Interviewer: Which surface of the target, uracil phosphoribosyltransferase, does this nanobody cover? Here are the sequences, each numbered consecutively along its chain.

Target: MELHVLNHPLVEHKLTVLRDKNTPSSIFRELVSELVMLEAYEATRNLSVVAAPIETPVAPMTGKKLAEPRPIIVPVLRAGLGMLDGMTRLMPTAEVGFLGMKRDEEHPTQQVTYANRLPEDLSGRQCFLIDPMLATGGTLVAATHYLAERGAKDVTAINIIAAPEGIKYVEEHIDPSIEFKVVVCAVDEKLNDKCYIVPGLGDAGDRLYGVID

Starting nanobody: QVQLQESGGGLVQAGGSLRLSCAASEHNVVLLIMGWFRQAPGKEREFVAAIDLVEEEIYYADSVKGRFTISRDNAKRTQYLQMSSLKPEDTAVYYCAASKYYSKYWRPDDYQYWGQGTQVTVSS

Modelled complex:
Amino acid sequence: MELHVLNHPLVEHKLTVLRDKNTPSSIFRELVSELVMLEAYEATRNLSVVAAPIETPVAPMTGKKLAEPRPIIVPVLRAGLGMLDGMTRLMPTAEVGFLGMKRDEEHPTQQVTYANRLPEDLSGRQCFLIDPMLATGGTLVAATHYLAERGAKDVTAINIIAAPEGIKYVEEHIDPSIEFKVVVCAVDEKLNDKCYIVPGLGDAGDRLYGVID
Amino acid sequence: QVQLQESGGGLVQAGGSLRLSCAASEHNVVLLIMGWFRQAPGKEREFVAAIDLVEEEIYYADSVKGRFTISRDNAKRTQYLQMSSLKPEDTAVYYCAASKYYSKYWRPDDYQYWGQGTQVTVSS
């Protein structure tokens, strides 16, 4: 497993404003998009390209375009949706599929991962799982293995902040046959007793959309 | 840039029907919520209906439940509001709206993209 922690003054500045409890949801959403674009720049260094003949207003040239098959962006519902704008601004031609959790109707005390608009065959695809928080790591492991069941072997997780406990859990439980990377803006001190990241930024869903009531 | 254009407004007698359309321009933005709002003169913009494009759930204001139906043709980037059993109090400018954030579907302030509006007038 590879772990990439961004180290950049603009990332540090934007993350500081994002963490501030007084930052309103509208600014929080914009900062998430900005930080995700910076993370995606780092996370996409190994995207495949092919030659693309073009004409500039001055001359013909051979440029480069993203190769087929397109990368796939996979938000983990619902908080991961807040990161989607930043990803698609950087990769507008990428395919998008969604992962969520629901109760198992045959075993109501259990949860299962479900997909919406995700291709059935992910072999040969570069997959980008997006979720703002890598807290316990359980969701990230389940999501990654779900993609692997559809043939994915190249999975990059993009999170804003992570706890050390979650990073350790993911490293220990991700199938080693999967080429797996994690890109984050920061690794924080720990999880608290409620599994919140400390110092963290609070509940990402609440910060993105306000408390639902 | 996402541009929304409503059509299908007009004058109709009470008890009649209209179908509003909202076409979105070709764009690279993934839209998560599509909605309809309306505004009568001197009143605040009011929620009518919305589609959650992620979970495919549909919501209606209480005042229009059972009379209005929202639907969408994803291939054409077009949503529709079928209005039936129209009443004079349904008279308003109807606006199509869209959000790239997964936010409160009933709040106008949570939508980033708006159409110009289409007038619906229901005569008694």

Designer: A largely helical patch, bordered by strands and loops. The target's L77, L81, L84 and F98 offer hydrophobic surface, alongside its charged R29, E30, R78 and D85. All three of the nanobody's binding loops, CDR1 to CDR3, reach it. Every structure and outcome here comes from computation, with nothing measured in an assay.

Interviewer: The first round makes L53W and E55V in CDR2. How does it compare with the starting baseline?

Designer: It is a predicted loss. The binder's L53 only grazes the target's R117, while E55 hydrogen-bonds to the target's Y114. Valine cannot make that side-chain bond, and tryptophan adds bulk, but the variant has no reliable modelled placement, so the cause is uncertain.

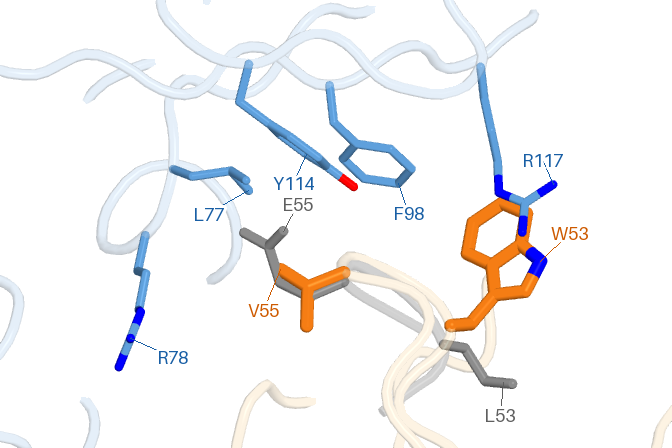
L53W and E55V near the target's Y114 and R117, with old side chains gray, new ones orange and target residues blue. The close-ups each come from a single predicted structure, whose polar contacts are dashed; the description keeps to bonds found in a majority of the models.

Interviewer: What about Y101F and S103V in CDR3?

Designer: Predicted binding is improved, and this becomes the baseline. Binder position 101 gives up a hydrogen bond to the target's E30, but its ring now lies against the target's R29, E30 and D85. V103 also meets R29, where serine only brushed the target's Y209, and the binder's D110 gains a salt bridge to R29. Charged side chains have carbon stems that may welcome nonpolar neighbours, though neither replacement can take sole credit.

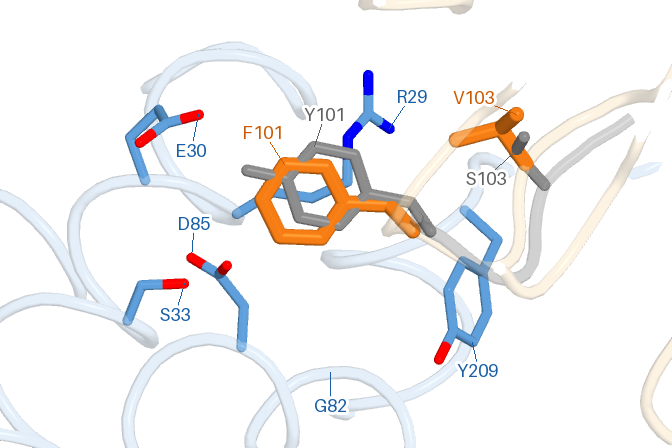
Y101F and S103V with the target's R29, E30, D85 and Y209.

Interviewer: And L53Q with E56Y, in CDR2?

Designer: That pair underperforms in silico. In the baseline, the binder's L53 backbone hydrogen-bonds to the target's R117, and E56 forms a salt bridge with it. Q53 merely skims the target's N116, while Y56 touches and hydrogen-bonds to that asparagine. The new bond apparently does not compensate.

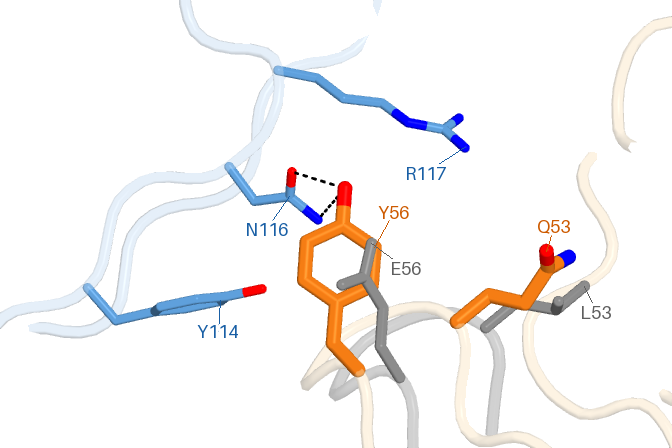
E56Y and L53Q with the target's Y114, N116 and R117.

Interviewer: How do V54T and D110I fare?

Designer: They bring a large predicted loss. The binder's V54 rests against the target's L77 and L81, with a backbone hydrogen bond to its N116. Threonine would put a hydroxyl among those leucines, and isoleucine at 110 cannot keep the salt bridge to the target's R29. Either could matter, as the complex is no longer modelled with confidence.

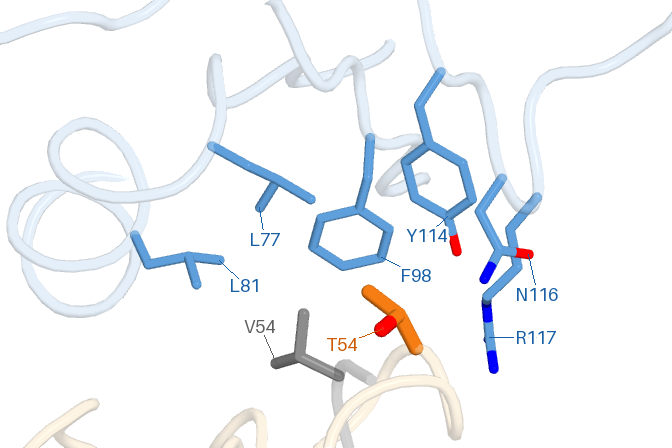
V54T with the target's L77, L81, F98 and N116.

Interviewer: Next, K100T and Y102F in CDR3?

Designer: This variant is predicted to bind far worse. The binder's K100 pairs with the target's D85, despite the like charge of the target's R89 nearby, and Y102 lies against the target's R78, L81 and Y209. Threonine removes the charge and phenylalanine the hydroxyl. No dependable structure emerges to separate their effects.

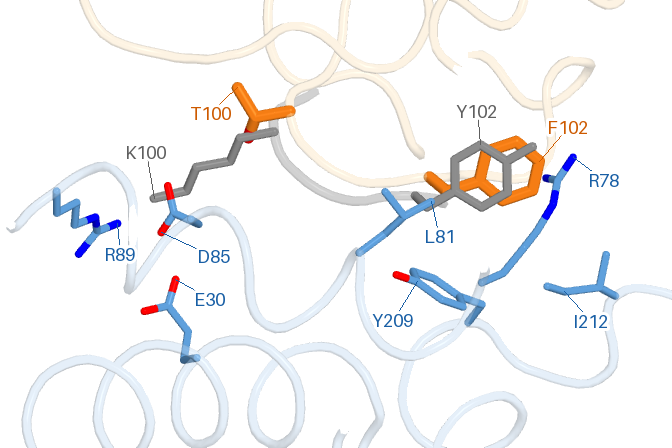
Y102F and K100T with the target's R78, L81, D85, R89 and Y209.

Interviewer: What does F101N do alone?

Designer: Predicted binding is reduced. Asparagine leaves the target's R29, E30 and D85 and only brushes its Y209. The binder's V103 and D110 lose their hold on R29 too, although CDR2 gains contacts. I infer that the ring helps seat the surrounding loop.

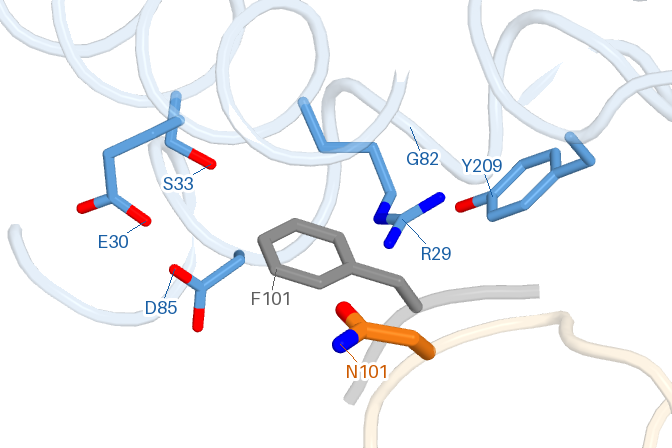
F101N with the target's R29, E30, D85 and Y209.

Interviewer: And F101G?

Designer: It is expected to hurt badly. Glycine makes no lasting contact, and the binder's V54, E56 and K100 lose contacts with the target's L81, R117 and D85, respectively. Removing the side chain probably leaves a gap and makes the loop more flexible.

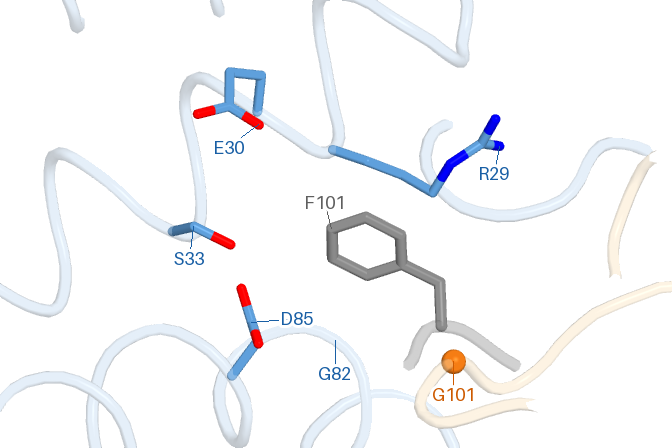
F101G with the target's R29, E30 and D85.

Interviewer: What happens with N28A in CDR1, plus F101I?

Designer: The result is a predicted loss. A28 no longer reaches the target's P92, which asparagine touches. I101 sits against the target's Y209 instead of its R29, E30 and D85, and the binder's links to the target's R117 go. A branched hydrophobic group may be a poor substitute for a flat ring, though N28A could contribute.

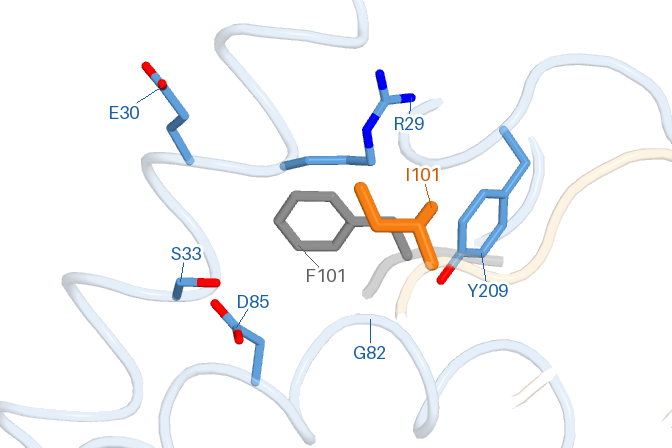
F101I with the target's R29, E30, D85 and Y209.

Interviewer: How about N28Y and V103W?

Designer: Together they underperform in silico. Y28 keeps the contact with the target's P92, but W103 lies against its Y209 rather than its R29. The binder's Y102 loses Y209, and D110 loses its salt bridge. Tryptophan may be displacing its neighbours, although this round does not isolate it.

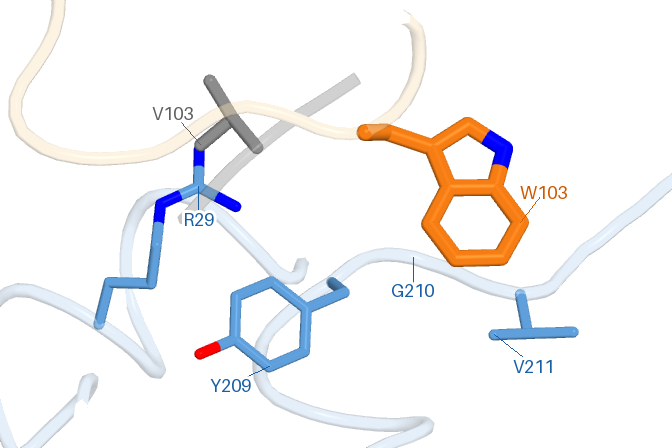
V103W with the target's R29, Y209, G210 and V211.

Interviewer: Then N28S with V54H?

Designer: Predicted binding is sharply reduced. Serine shortens the binder side chain beside the target's P92, while histidine brings a larger, polar ring to valine's place by the target's L77 and L81. That seems a poor match, but the variant's position is too uncertain to confirm it.

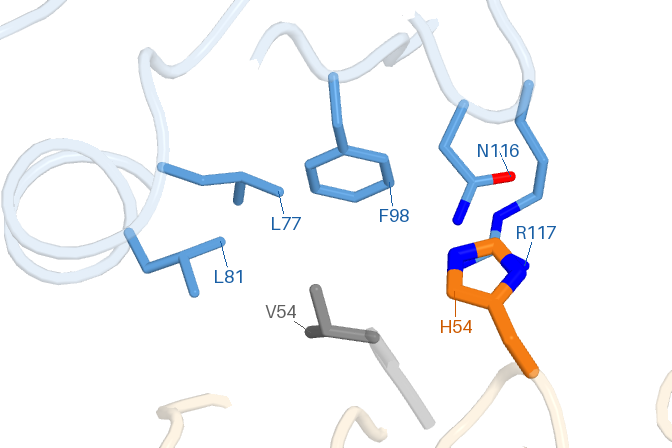
V54H, laid onto the earlier design's pose, with the target's L77, L81 and F98.

Interviewer: What do V54G and F101L give?

Designer: A large predicted loss, with no trustworthy arrangement of the complex. Glycine removes the binder side chain that meets the target's L77 and L81, and leucine replaces the ring against its R29, E30 and D85. Disturbing both patches together may be too much.

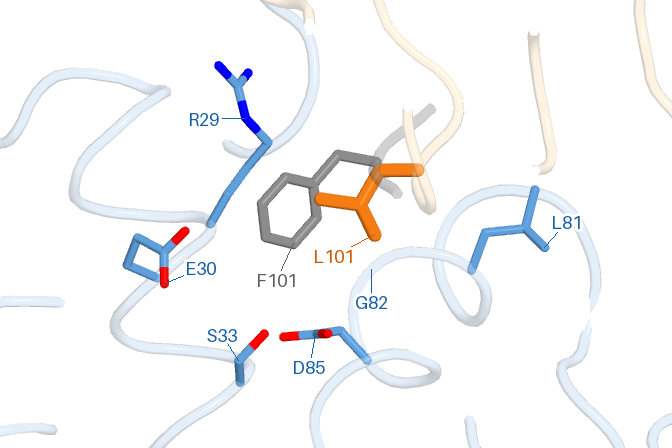
F101L, laid onto the earlier design's pose, with the target's R29, E30 and D85.

Interviewer: And E55R combined with F101I?

Designer: The pair is expected to hurt greatly, and no reliable placement is found. The binder's E55 only lightly touches the target's L77 and Y114, so those contacts explain little. F101I accompanied a milder predicted loss earlier, which casts suspicion on reversing a charge near the target's R78 and R117, but that remains an inference.

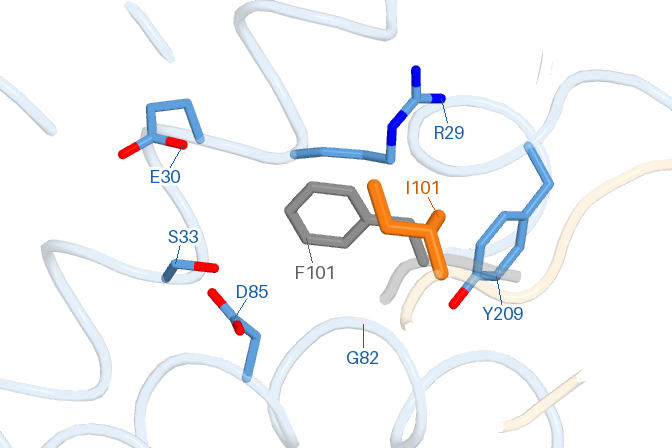
F101I with the target's R29, E30, D85 and Y209.

Interviewer: How does the round with F101K and Y102L go?

Designer: It underperforms heavily in silico. Both binder rings disappear, one from the target's R29, E30 and D85, the other from its R78, L81 and Y209. Lysine might seem suited to the acidic residues, but it would also be near R29. The modelling is too uncertain to show new contacts.

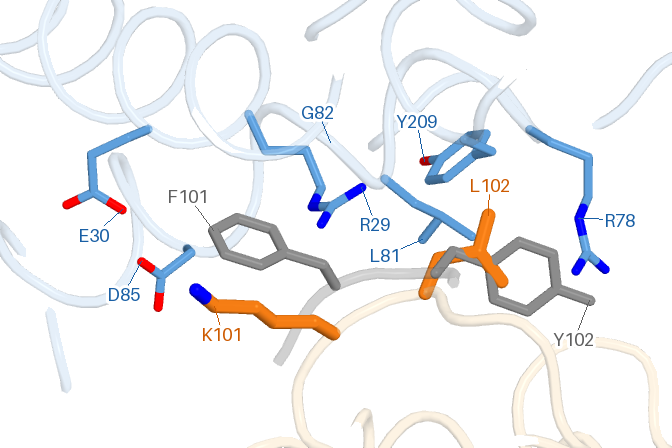
Y102L and F101K with the target's R29, E30, R78, L81, D85 and Y209.

Interviewer: What of F101L with V103A?

Designer: That design is predicted to bind worse. L101 just grazes the target's R29, A103 makes no steady contact, and the binder's D110 loses its salt bridge there. The smaller side chains seem to cover this arginine less well than phenylalanine and valine.

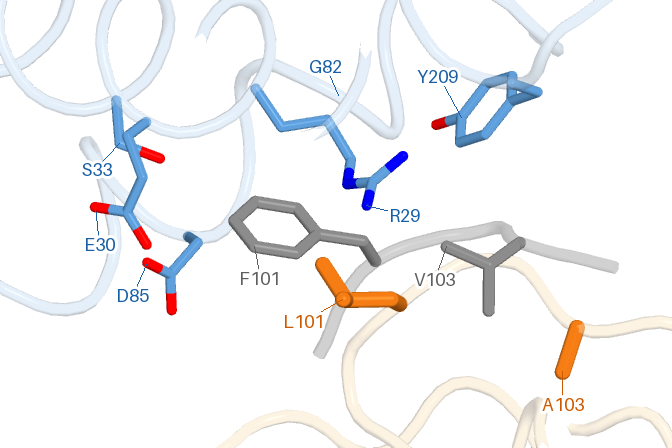
F101L and V103A with the target's R29, E30, D85 and Y209.

Interviewer: What does Y105N do in CDR3?

Designer: It gives a predicted gain and becomes the baseline. The binder's tyrosine has no steady target contact, whereas asparagine nestles against the target's G210 and hydrogen-bonds to its backbone. A short amide plausibly suits that exposed backbone. The binder's V54 also gains the target's F98 and a backbone bond to R117, while E56 loses its salt bridge and N28 its contact with the target's P92.

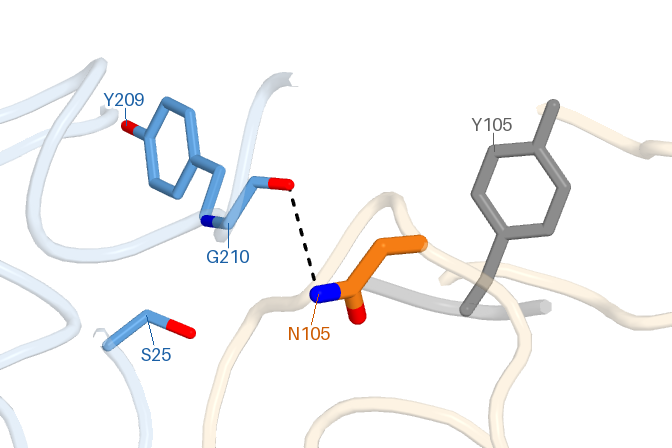
Y105N, with the old binder laid onto the new pose, beside the target's S25, Y209 and G210.

Interviewer: And L32I with M34A in CDR1?

Designer: They outperform the baseline in silico, so both are carried forward. I32 touches the target's L81 as leucine does, and neither methionine nor alanine at 34 makes steady contact. Elsewhere, the binder's N28 regains the target's P92, K104 meets its V211, and V54 leaves its L81. The loops may settle differently, but direct contacts do not explain the result.

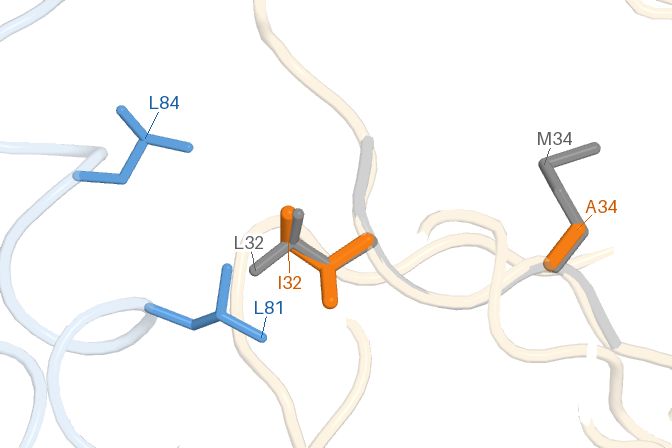
L32I and M34A with the target's L81 and L84.

Interviewer: What about N28H and E57Y?

Designer: Predicted binding is greatly reduced, and the baseline stays. Histidine changes the binder residue beside the target's P92, and tyrosine removes E57's salt bridge to the target's R78. Losing that charge is a plausible cause, but without a credible model of the complex the replacements cannot be told apart.

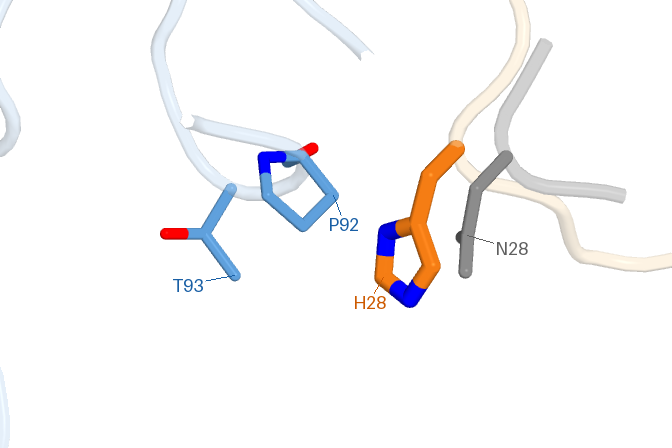
N28H with the target's P92 and T93.

Interviewer: Which design is best overall?

Designer: The one carrying L32I, M34A, Y101F, S103V and Y105N. It is predicted to bind far better than the start, with a confidently modelled interface.

Its sequence: QVQLQESGGGLVQAGGSLRLSCAASEHNVVLIIAGWFRQAPGKEREFVAAIDLVEEEIYYADSVKGRFTISRDNAKRTQYLQMSSLKPEDTAVYYCAASKFYVKNWRPDDYQYWGQGTQVTVSS

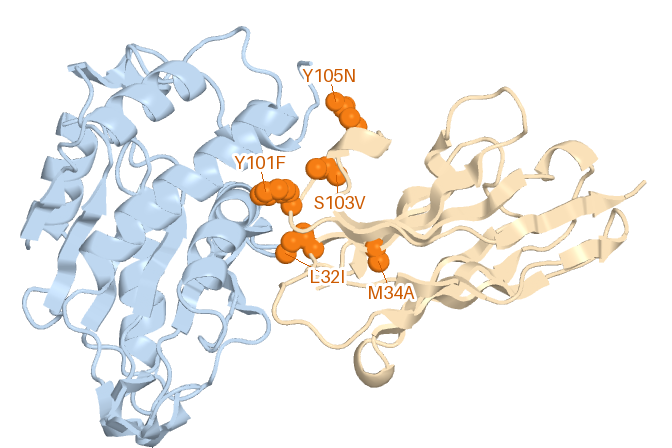
The whole final complex, with the target pale blue, the binder pale orange and side chains that differ from the start as orange spheres.

Interviewer: So what does this target want from a binder?

Designer: The predictions favor compact hydrophobic side chains on its nonpolar patch: the binder's V30 against the target's L84, I32 against L81, and V54 against L77 and F98. The binder's backbone at 53 and 54 adds hydrogen bonds to the target's N116 and R117.

In CDR3, they favor F101 across the target's R29 and D85, a modest V103 beside R29, and Y102 against the target's R78 and Y209. A small polar N105 bonds to the target's G210 backbone, as the binder's K104 backbone does to Y209. Single replacements give the clearest support for F101 and N105.

Complementary charges complete the modelled interface: the binder's D52, E55 and E57 pair with the target's R78, D110 with R29, K100 with D85, and R107 with D213.

The predictions argue against giving up the binder's ring at 101. More tentatively, since these changes come in pairs, avoid polar residues or glycine at 54, tryptophan at 53 or 103, replacing Y102, and removing or reversing those paired charges.